# A nanobody against Salipaludibacillus thioredoxin

The target is a thioredoxin from Salipaludibacillus, a member of a family of small redox proteins. The site spans helices, strands and loops, mixing hydrophobic and charged side chains. All structures and binding changes here are computed, not measured.

Target: MAPHMENVQTIGQIKDRLSREEIVILLIKSENCSVCDAIENQIKDGAIKDNSVPVIKAKLEDAPEISGEFLTFTSPTILLFINNKEHWRASRFIPFDDLNKHIDFWKT

Starting nanobody: QVQLVESGGGLVQAGGSLRLACIASGRTDNIEISAWFRQAPGKEREFVAAITLIGGSTYYGESVKGRFTISRDNAKNTVYLQMNRLKPEDTAVYFCAALAWERGEGGTLRLGLFWGQGTQVTVSS

Structure prediction before any mutation:
């Protein structure tokens, strides 16, 4: 079962969600990015085992200041935030097993 | 893994210049992006500048564009921030950061974010 995935369009929306939730996965993508689409489909197909963790999606074209704020100059990038602090990231090749292990550690 | 140490901070009068250095040690051959951030008292951390390993592309925060220059000396494993025409608003703790490859679970490579301890820059009028 896939986690809930929500599109956000502004850096303010991203920061608001990061501050309100104990754990958040941020997927940063760009337009016309087939690798980004493939990663999103992997998430829909259950690559993130804990479906209770919210996933927010942001396009660099909608919020260009993301690049400086999160040092994300490549797409796709997945970041894991716990209590408004970055705990994990990966770009281009996403090792979902490693991501799931970090999520599992937080739950214990 | 990589360790980052900032130097060059201090007190300077408005209109003056400072050059910060971020010296990388430990595992340094795997840094993909080097960057500077700053945080003033009571404010959120602010992006200042970044430089990529491949291509040497530079990026600047809007408030410092045209006044600050980021550069890299690979032989010394050092990234510099040249700060010109300093203003009291530039007063902050400046942090060096690096995005570097590290070995994850099962030997896979992923990018990790590493921070220095910070150096104080104070600009007086």
């Amino acid at each position: 079962m896939a986690p809930h995935m929500e599109n956000v369009q502004t850096i303010g929306q991203i920061k608001d969600r990061l501050s309100r939730e104990e754990i958040v996965i941020l997927l940063i993508k760009s337009e016309n990015c087939s690798v980004c689409d493939a990663i999103e489909n992997q998430i829909k197909d259950g690559a993130i085992k804990d479906n209770s963790v919210p996933v927010i999606k942001a396009k660099l074209e909608d919020a260009p200041e993301i690049s400086g704020e999160f040092l994300t100059f490549t797409s796709p990038t997945i970041l894991l935030f716990i209590n408004n602090k970055e705990h994990w990231r990966a770009s281009r090749f996403i090792p979902f097993d490693d991501l799931n292990k970090h999520i599992d550690f937080w739950k214990t | 893994q990589v360790q980052l140490v900032e130097s060059g901070g201090g007190l300077v009068q408005a209109g003056g210049s400072l050059r910060l250095a971020c010296i990388a040690s430990g595992r340094t051959d795997n840094i993909e992006i080097s960057a500077w951030f700053r945080q003033a008292p009571g404010k959120e951390r602010e992006f200042v500048a970044a430089i990529t390993l491949i291509g040497g592309s530079t990026y600047y925060g809007e408030s410092v564009k045209g006044r600050f220059t980021i550069s890299r000396d690979n032989a010394k494993n050092t990234v510099y921030l040249q700060m010109n025409r300093l203003k009291p608003e530039d007063t902050a703790v400046y942090f060096c950061a690096a995005l570097a490859w590290e070995r994850g679970e099962g030997g896979t490579l992923r990018l990790g974010l590493f921070w220095g301890q910070g150096t104080q820059v104070t600009v007086s009028s």

Residues are numbered sequentially along each chain, not by an antibody scheme. Initially, the binder's CDR1, CDR2 and framework cover the target's loop residues Leu71 and Phe73. Framework charges pair with target Lys15 and Glu69, while CDR3 meets strand residues Trp88 and Arg89 and helix residue Asp98. Each mutant is made from, and compared with, the running best.

## CDR3 and the target's strands

L113P replaces a CDR3 leucine that grazes the target's Leu71, Glu86 and Arg89. Taken alone, it is predicted to bind far less tightly than the starting design. No reliable pose emerges, perhaps because proline restricts the backbone at the loop's base.

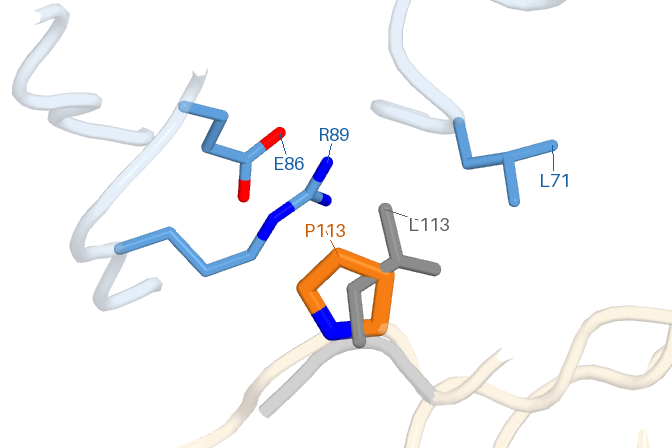
L113P laid onto the earlier pose near target Leu71, Glu86 and Arg89, with the old side chain gray, the new orange and target residues blue. Only one of the repeated predictions is pictured each time, with dashes for its possible hydrogen bonds; the text goes by what most predictions agree on, which may be fewer bonds.

Consider W101I, at a CDR3 tryptophan with no steady hold on the target. Predicted binding worsens, and the placement becomes uncertain. Contacts do not explain this; the ring may support the loop's own shape.

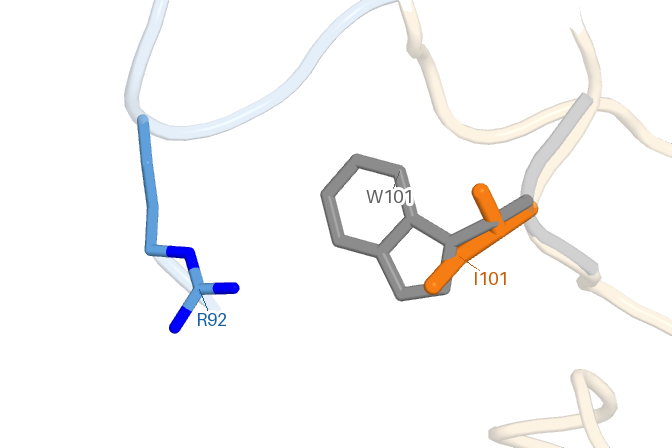
W101I near target Arg92.

## The Phe73 loop and the Asp98 helix

The next mutant combines T52I in CDR2 with G104L and L109A in CDR3. Of the old residues, only Gly104 even brushes the target, at Asp98. Modelled in complex, the mutant is seemingly a stronger binder and becomes the running best. Ile52 packs on target Phe73, Leu104 lies against Pro95 and Asp98, and Ala109 skims Phe93 and Pro95. Added hydrophobic burial plausibly outweighs a lost salt bridge from binder Arg45 to Glu69, though no single mutation can be credited.

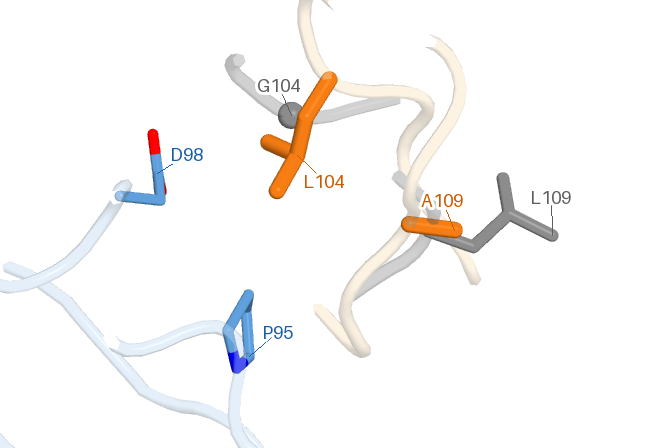
G104L and L109A beside target Pro95 and Asp98.

I33L and Y59D alter CDR1 and CDR2 residues resting on target Phe73, while L111Y alters a CDR3 leucine now only skimming Arg89, Ala90 and Ser91. Compared with the running best, the trio is predicted to reduce affinity. Leu33 adds target Leu71, which binder Leu99 loses, and Tyr111 packs along the same three residues, with a backbone hydrogen bond to Arg89. Asp59 still meets Phe73, and a carboxylate against that ring may cost more than the additions repay.

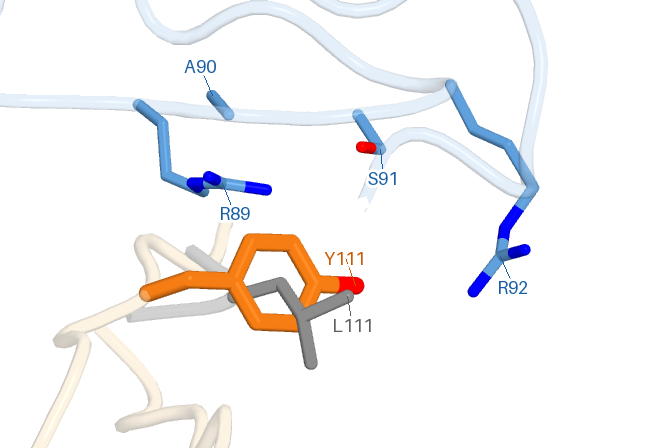
L111Y beside target Arg89, Ala90, Ser91 and Arg92.

## Around Arg89 and Leu71

L111Q changes that same lightly engaged leucine by itself. With it, the modelled binder holds the target about as firmly, so Leu111 stays. Glutamine packs on target Arg89 and hydrogen-bonds to Ser91, a bond that may merely replace one to water.

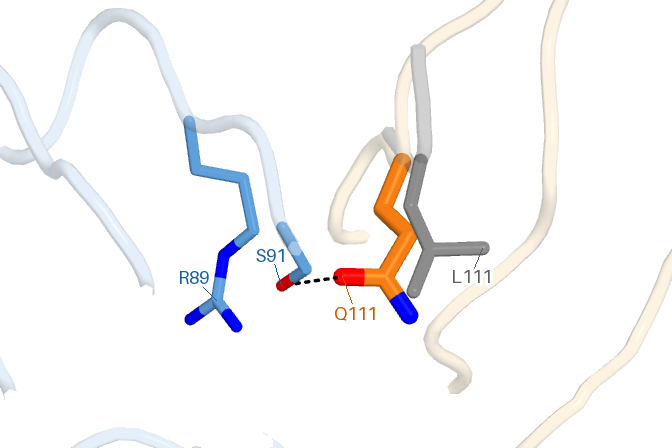
L111Q with target Arg89 and Ser91.

L111Q returns alongside L99W and L104Q, which replace CDR3 leucines lying on target Leu71 and Arg89, and on Pro95 and Asp98, respectively. The combination severely compromises predicted affinity and yields no convincing pose. Since L111Q alone is tolerated, suspicion falls on crowding at 99 or lost hydrophobic packing at 104.

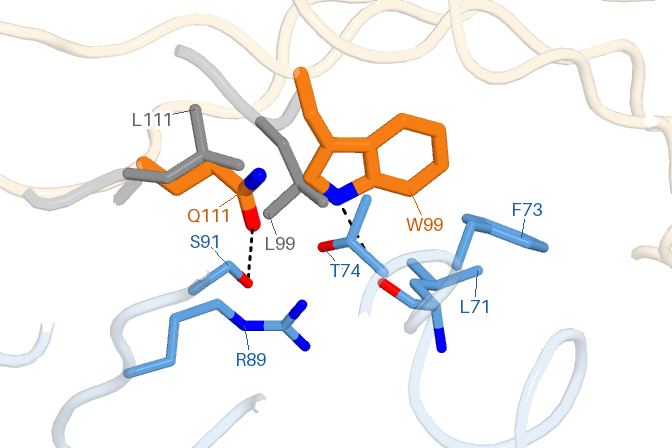
L99W and L111Q near target Leu71, Phe73, Thr74, Arg89 and Ser91.

I33F and I52V change two isoleucines on target Phe73, and L113K changes the leucine grazing Leu71, Glu86 and Arg89. Taken together, they are expected to bind far less tightly, with no settled pose. A charge beside Leu71 and Arg89 could be responsible, as could altered packing around Phe73.

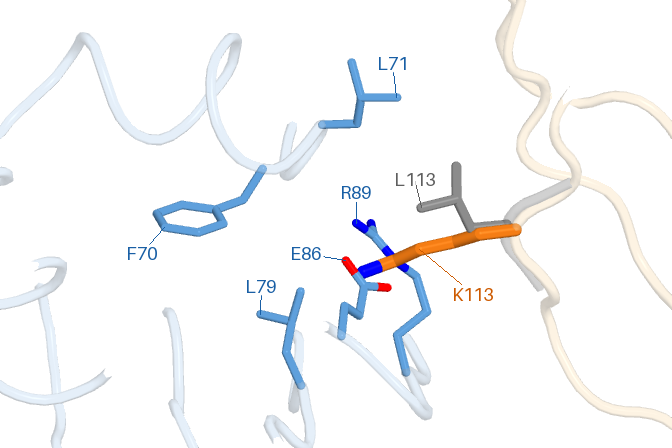
L113K laid onto the earlier pose near target Phe70, Leu71, Leu79, Glu86 and Arg89.

## Along CDR3

Consider R103K, at an arginine without a steady target partner. It tends to leave predicted binding alone and is not kept. Lysine finds no partner either and retains the charge, which probably explains the indifference, although binder residues 110, 111 and 113 pick up some packing.

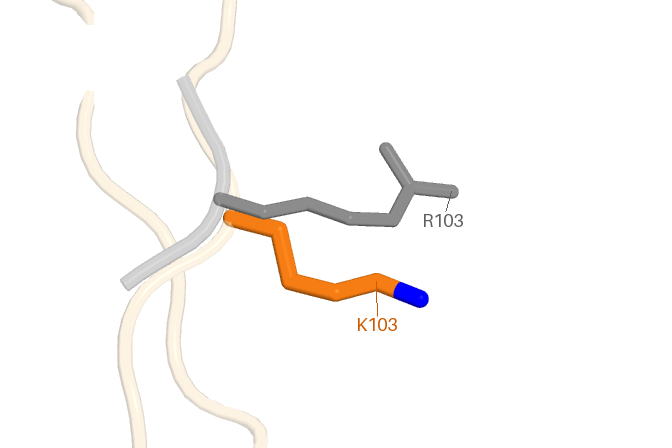
R103K, with no target residue close enough to draw.

L104Y replaces the neighbouring leucine on target Pro95 and Asp98. The modelled variant is seemingly a much weaker binder. Tyrosine makes no lasting contact, suggesting that its long, rigid ring cannot settle where leucine fits.

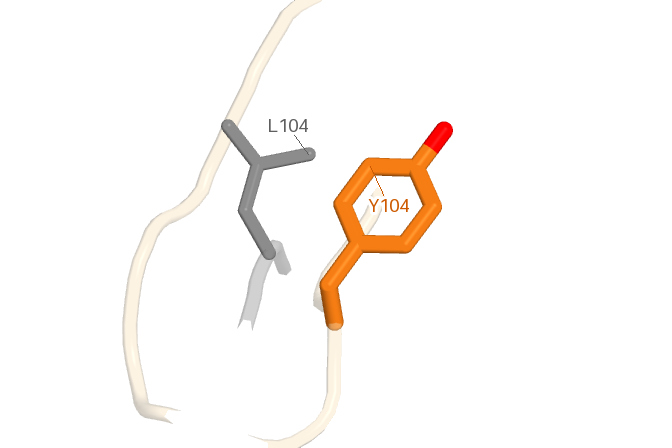
L104Y, with the old binder laid onto the new pose and no target residue close enough to draw.

L99F, L111V and L113S change the leucine packed on target Leu71 and Arg89 and the two that touch Arg89 lightly. Against the running best, they are predicted to reduce affinity sharply. Without a dependable pose, I can only suspect that these leucines jointly fit CDR3 to the strand.

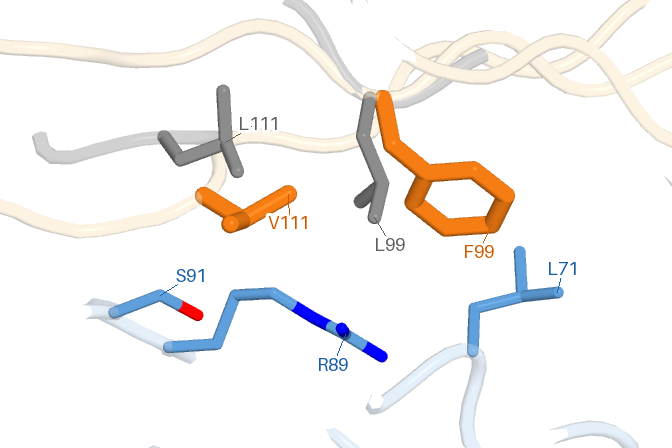
L99F and L111V laid onto the earlier pose near target Leu71, Arg89 and Ser91.

## CDR1 and CDR3 around Leu71 and Phe73

I33K puts a lysine in place of the CDR1 isoleucine on target Phe73. With it, the binder is expected to hold far less firmly, and it finds no clear placement. Burying a charge in this hydrophobic patch is the likely penalty.

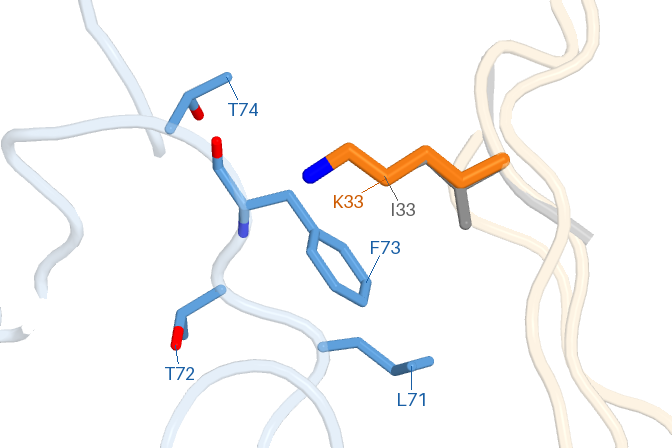
I33K laid onto the earlier pose beside target Leu71, Thr72, Phe73 and Thr74.

L99N, L104T and L113F replace the leucines on target Leu71 and Arg89, on Pro95 and Asp98, and loosely near Glu86, respectively. The set badly compromises computed affinity and leaves the pose unresolved. Smaller polar residues at 99 and 104 would give up hydrophobic packing, though Phe113 may also contribute.

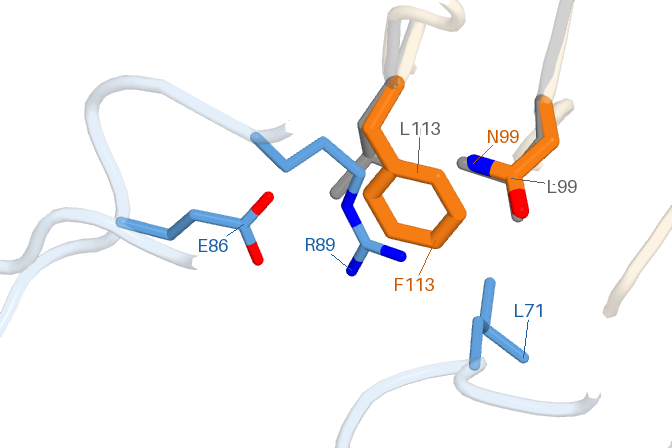
L99N and L113F laid onto the earlier pose near target Leu71, Glu86 and Arg89.

I33Y revisits the isoleucine on target Phe73. Taken alone, it is predicted to bind about as tightly as the running best, which stands. Tyrosine keeps Phe73 and reaches Thr74, while binder residues 110, 111 and 113 gain packing. The position apparently has room for a ring, so bulk alone is unlikely to explain the lysine result.

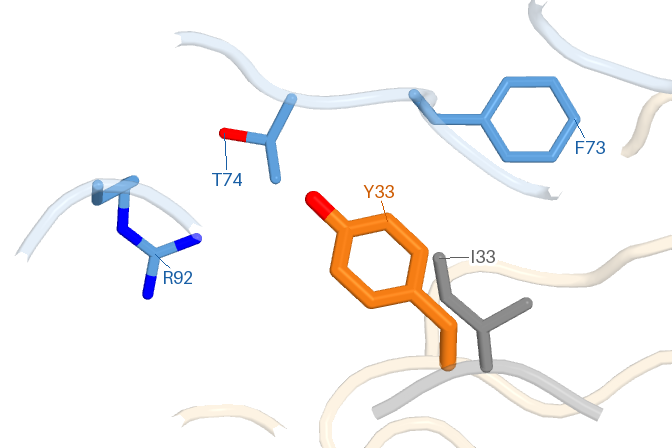
I33Y with target Phe73, Thr74 and Arg92.

## Around Trp88, Asp98 and Arg92

Consider R110K, at the CDR3 arginine that lies on target Trp88 and forms a salt bridge with Asp98. Predicted binding hardly changes, and arginine stays. Lysine loses the bridge but packs on Trp88, Ala90 and Pro95 and hydrogen-bonds to the Arg89 backbone, probably a fair exchange. Binder residues 111 and 113 gain packing, while Phe47 loses target Leu71.

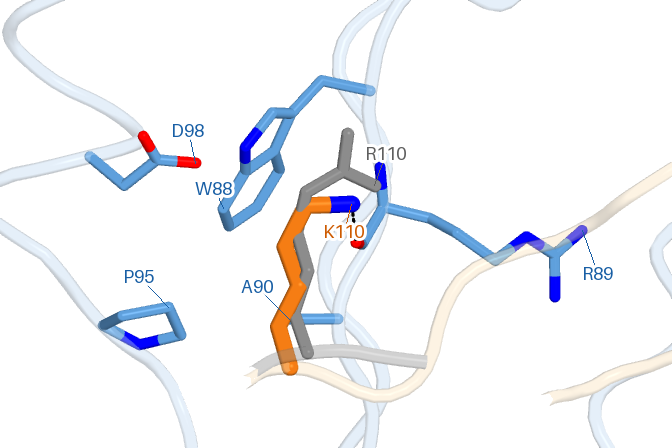
R110K among target Trp88, Arg89, Ala90, Pro95 and Asp98.

R110Y changes that arginine together with two CDR1 mutations: E32W, at a glutamate paired with target Arg92, and A35R, at an alanine on Leu71. In the model this is seemingly a far weaker binder, with no credible pose. Two salt-bridging residues go at once, and arginine probably overfills the alanine's hydrophobic niche.

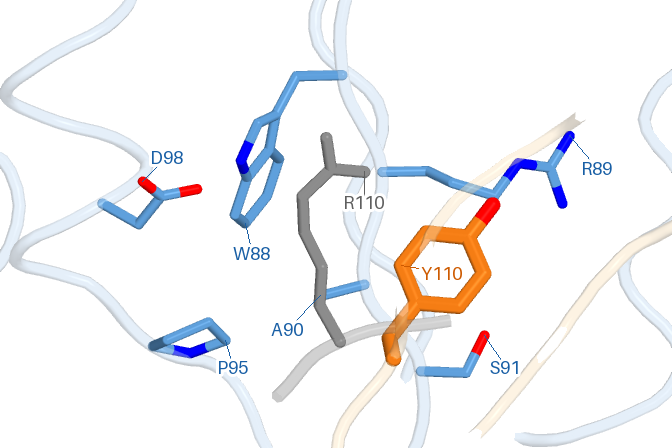
R110Y laid onto the earlier pose among target Trp88, Arg89, Ala90, Ser91, Pro95 and Asp98.

L99D, A109P and R110S replace the leucine on target Leu71 and Arg89, the alanine skimming Phe93 and Pro95, and the arginine on Trp88 and Asp98. Compared with the running best, they are predicted to reduce affinity greatly, and the pose is undetermined. A buried carboxylate, a stiffened loop and a serine too short to replace arginine are all plausible causes.

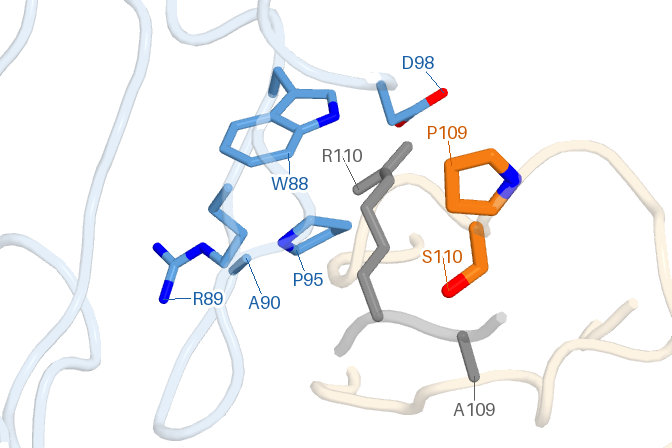
R110S and A109P laid onto the earlier pose near target Trp88, Arg89, Ala90, Pro95 and Asp98.

G112E adds a side chain at a CDR3 glycine with no steady target contact. With it, the binder is predicted to hold more firmly, making this the running best. Glu112 has no steady partner either; binder Phe37 gains packing on target Glu69, and Glu32 loses its bridge to Arg92. These contacts do not explain the gain, which may come from restraining the loop.

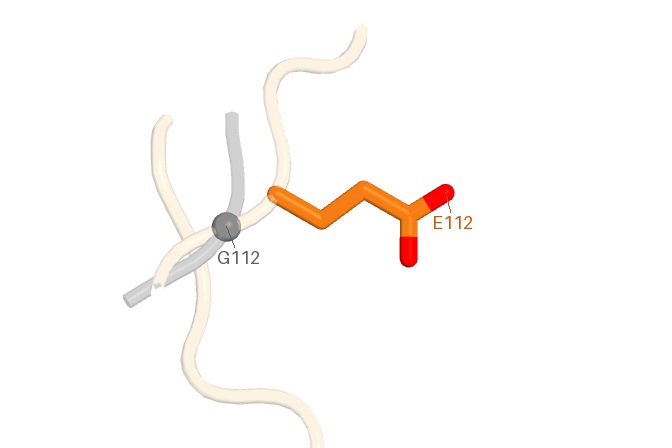
G112E, with no target residue close enough to draw.

## The interface as a whole

The best design carries T52I, G104L, L109A and G112E. It is predicted to bind far better than the start, with moderate confidence in the modelled interface.

Final nanobody: QVQLVESGGGLVQAGGSLRLACIASGRTDNIEISAWFRQAPGKEREFVAAIILIGGSTYYGESVKGRFTISRDNAKNTVYLQMNRLKPEDTAVYFCAALAWERLEGGTARLELFWGQGTQVTVSS

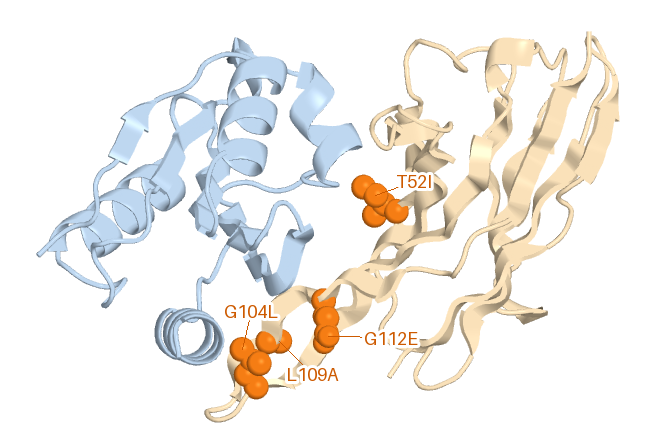
The final complex, with the target pale blue, the binder pale orange and side chains that differ from the start as orange spheres.

The predictions favor hydrophobic cover for the target's Leu71 and Phe73. Binder Ala35, Phe37, Phe47 and Leu99 surround the former, and Ile33, Ala50, Ile52 and Tyr59 the latter. Position 33 accepts isoleucine or tyrosine, but not lysine.

In CDR3 they favor leucine at 104 against target Pro95 and Asp98, and a long basic side chain at 110 across Trp88. Position 111 tolerates glutamine, and 112 prefers glutamate to glycine. Trp101, Leu113 and Leu99 are best retained, though Leu99 is only ever changed alongside other residues.

The models argue against proline at 113, tyrosine at 104 and new charges against the Leu71 and Phe73 patch. Extra contacts alone do not guarantee better predicted binding, and both improvements come despite a lost salt bridge.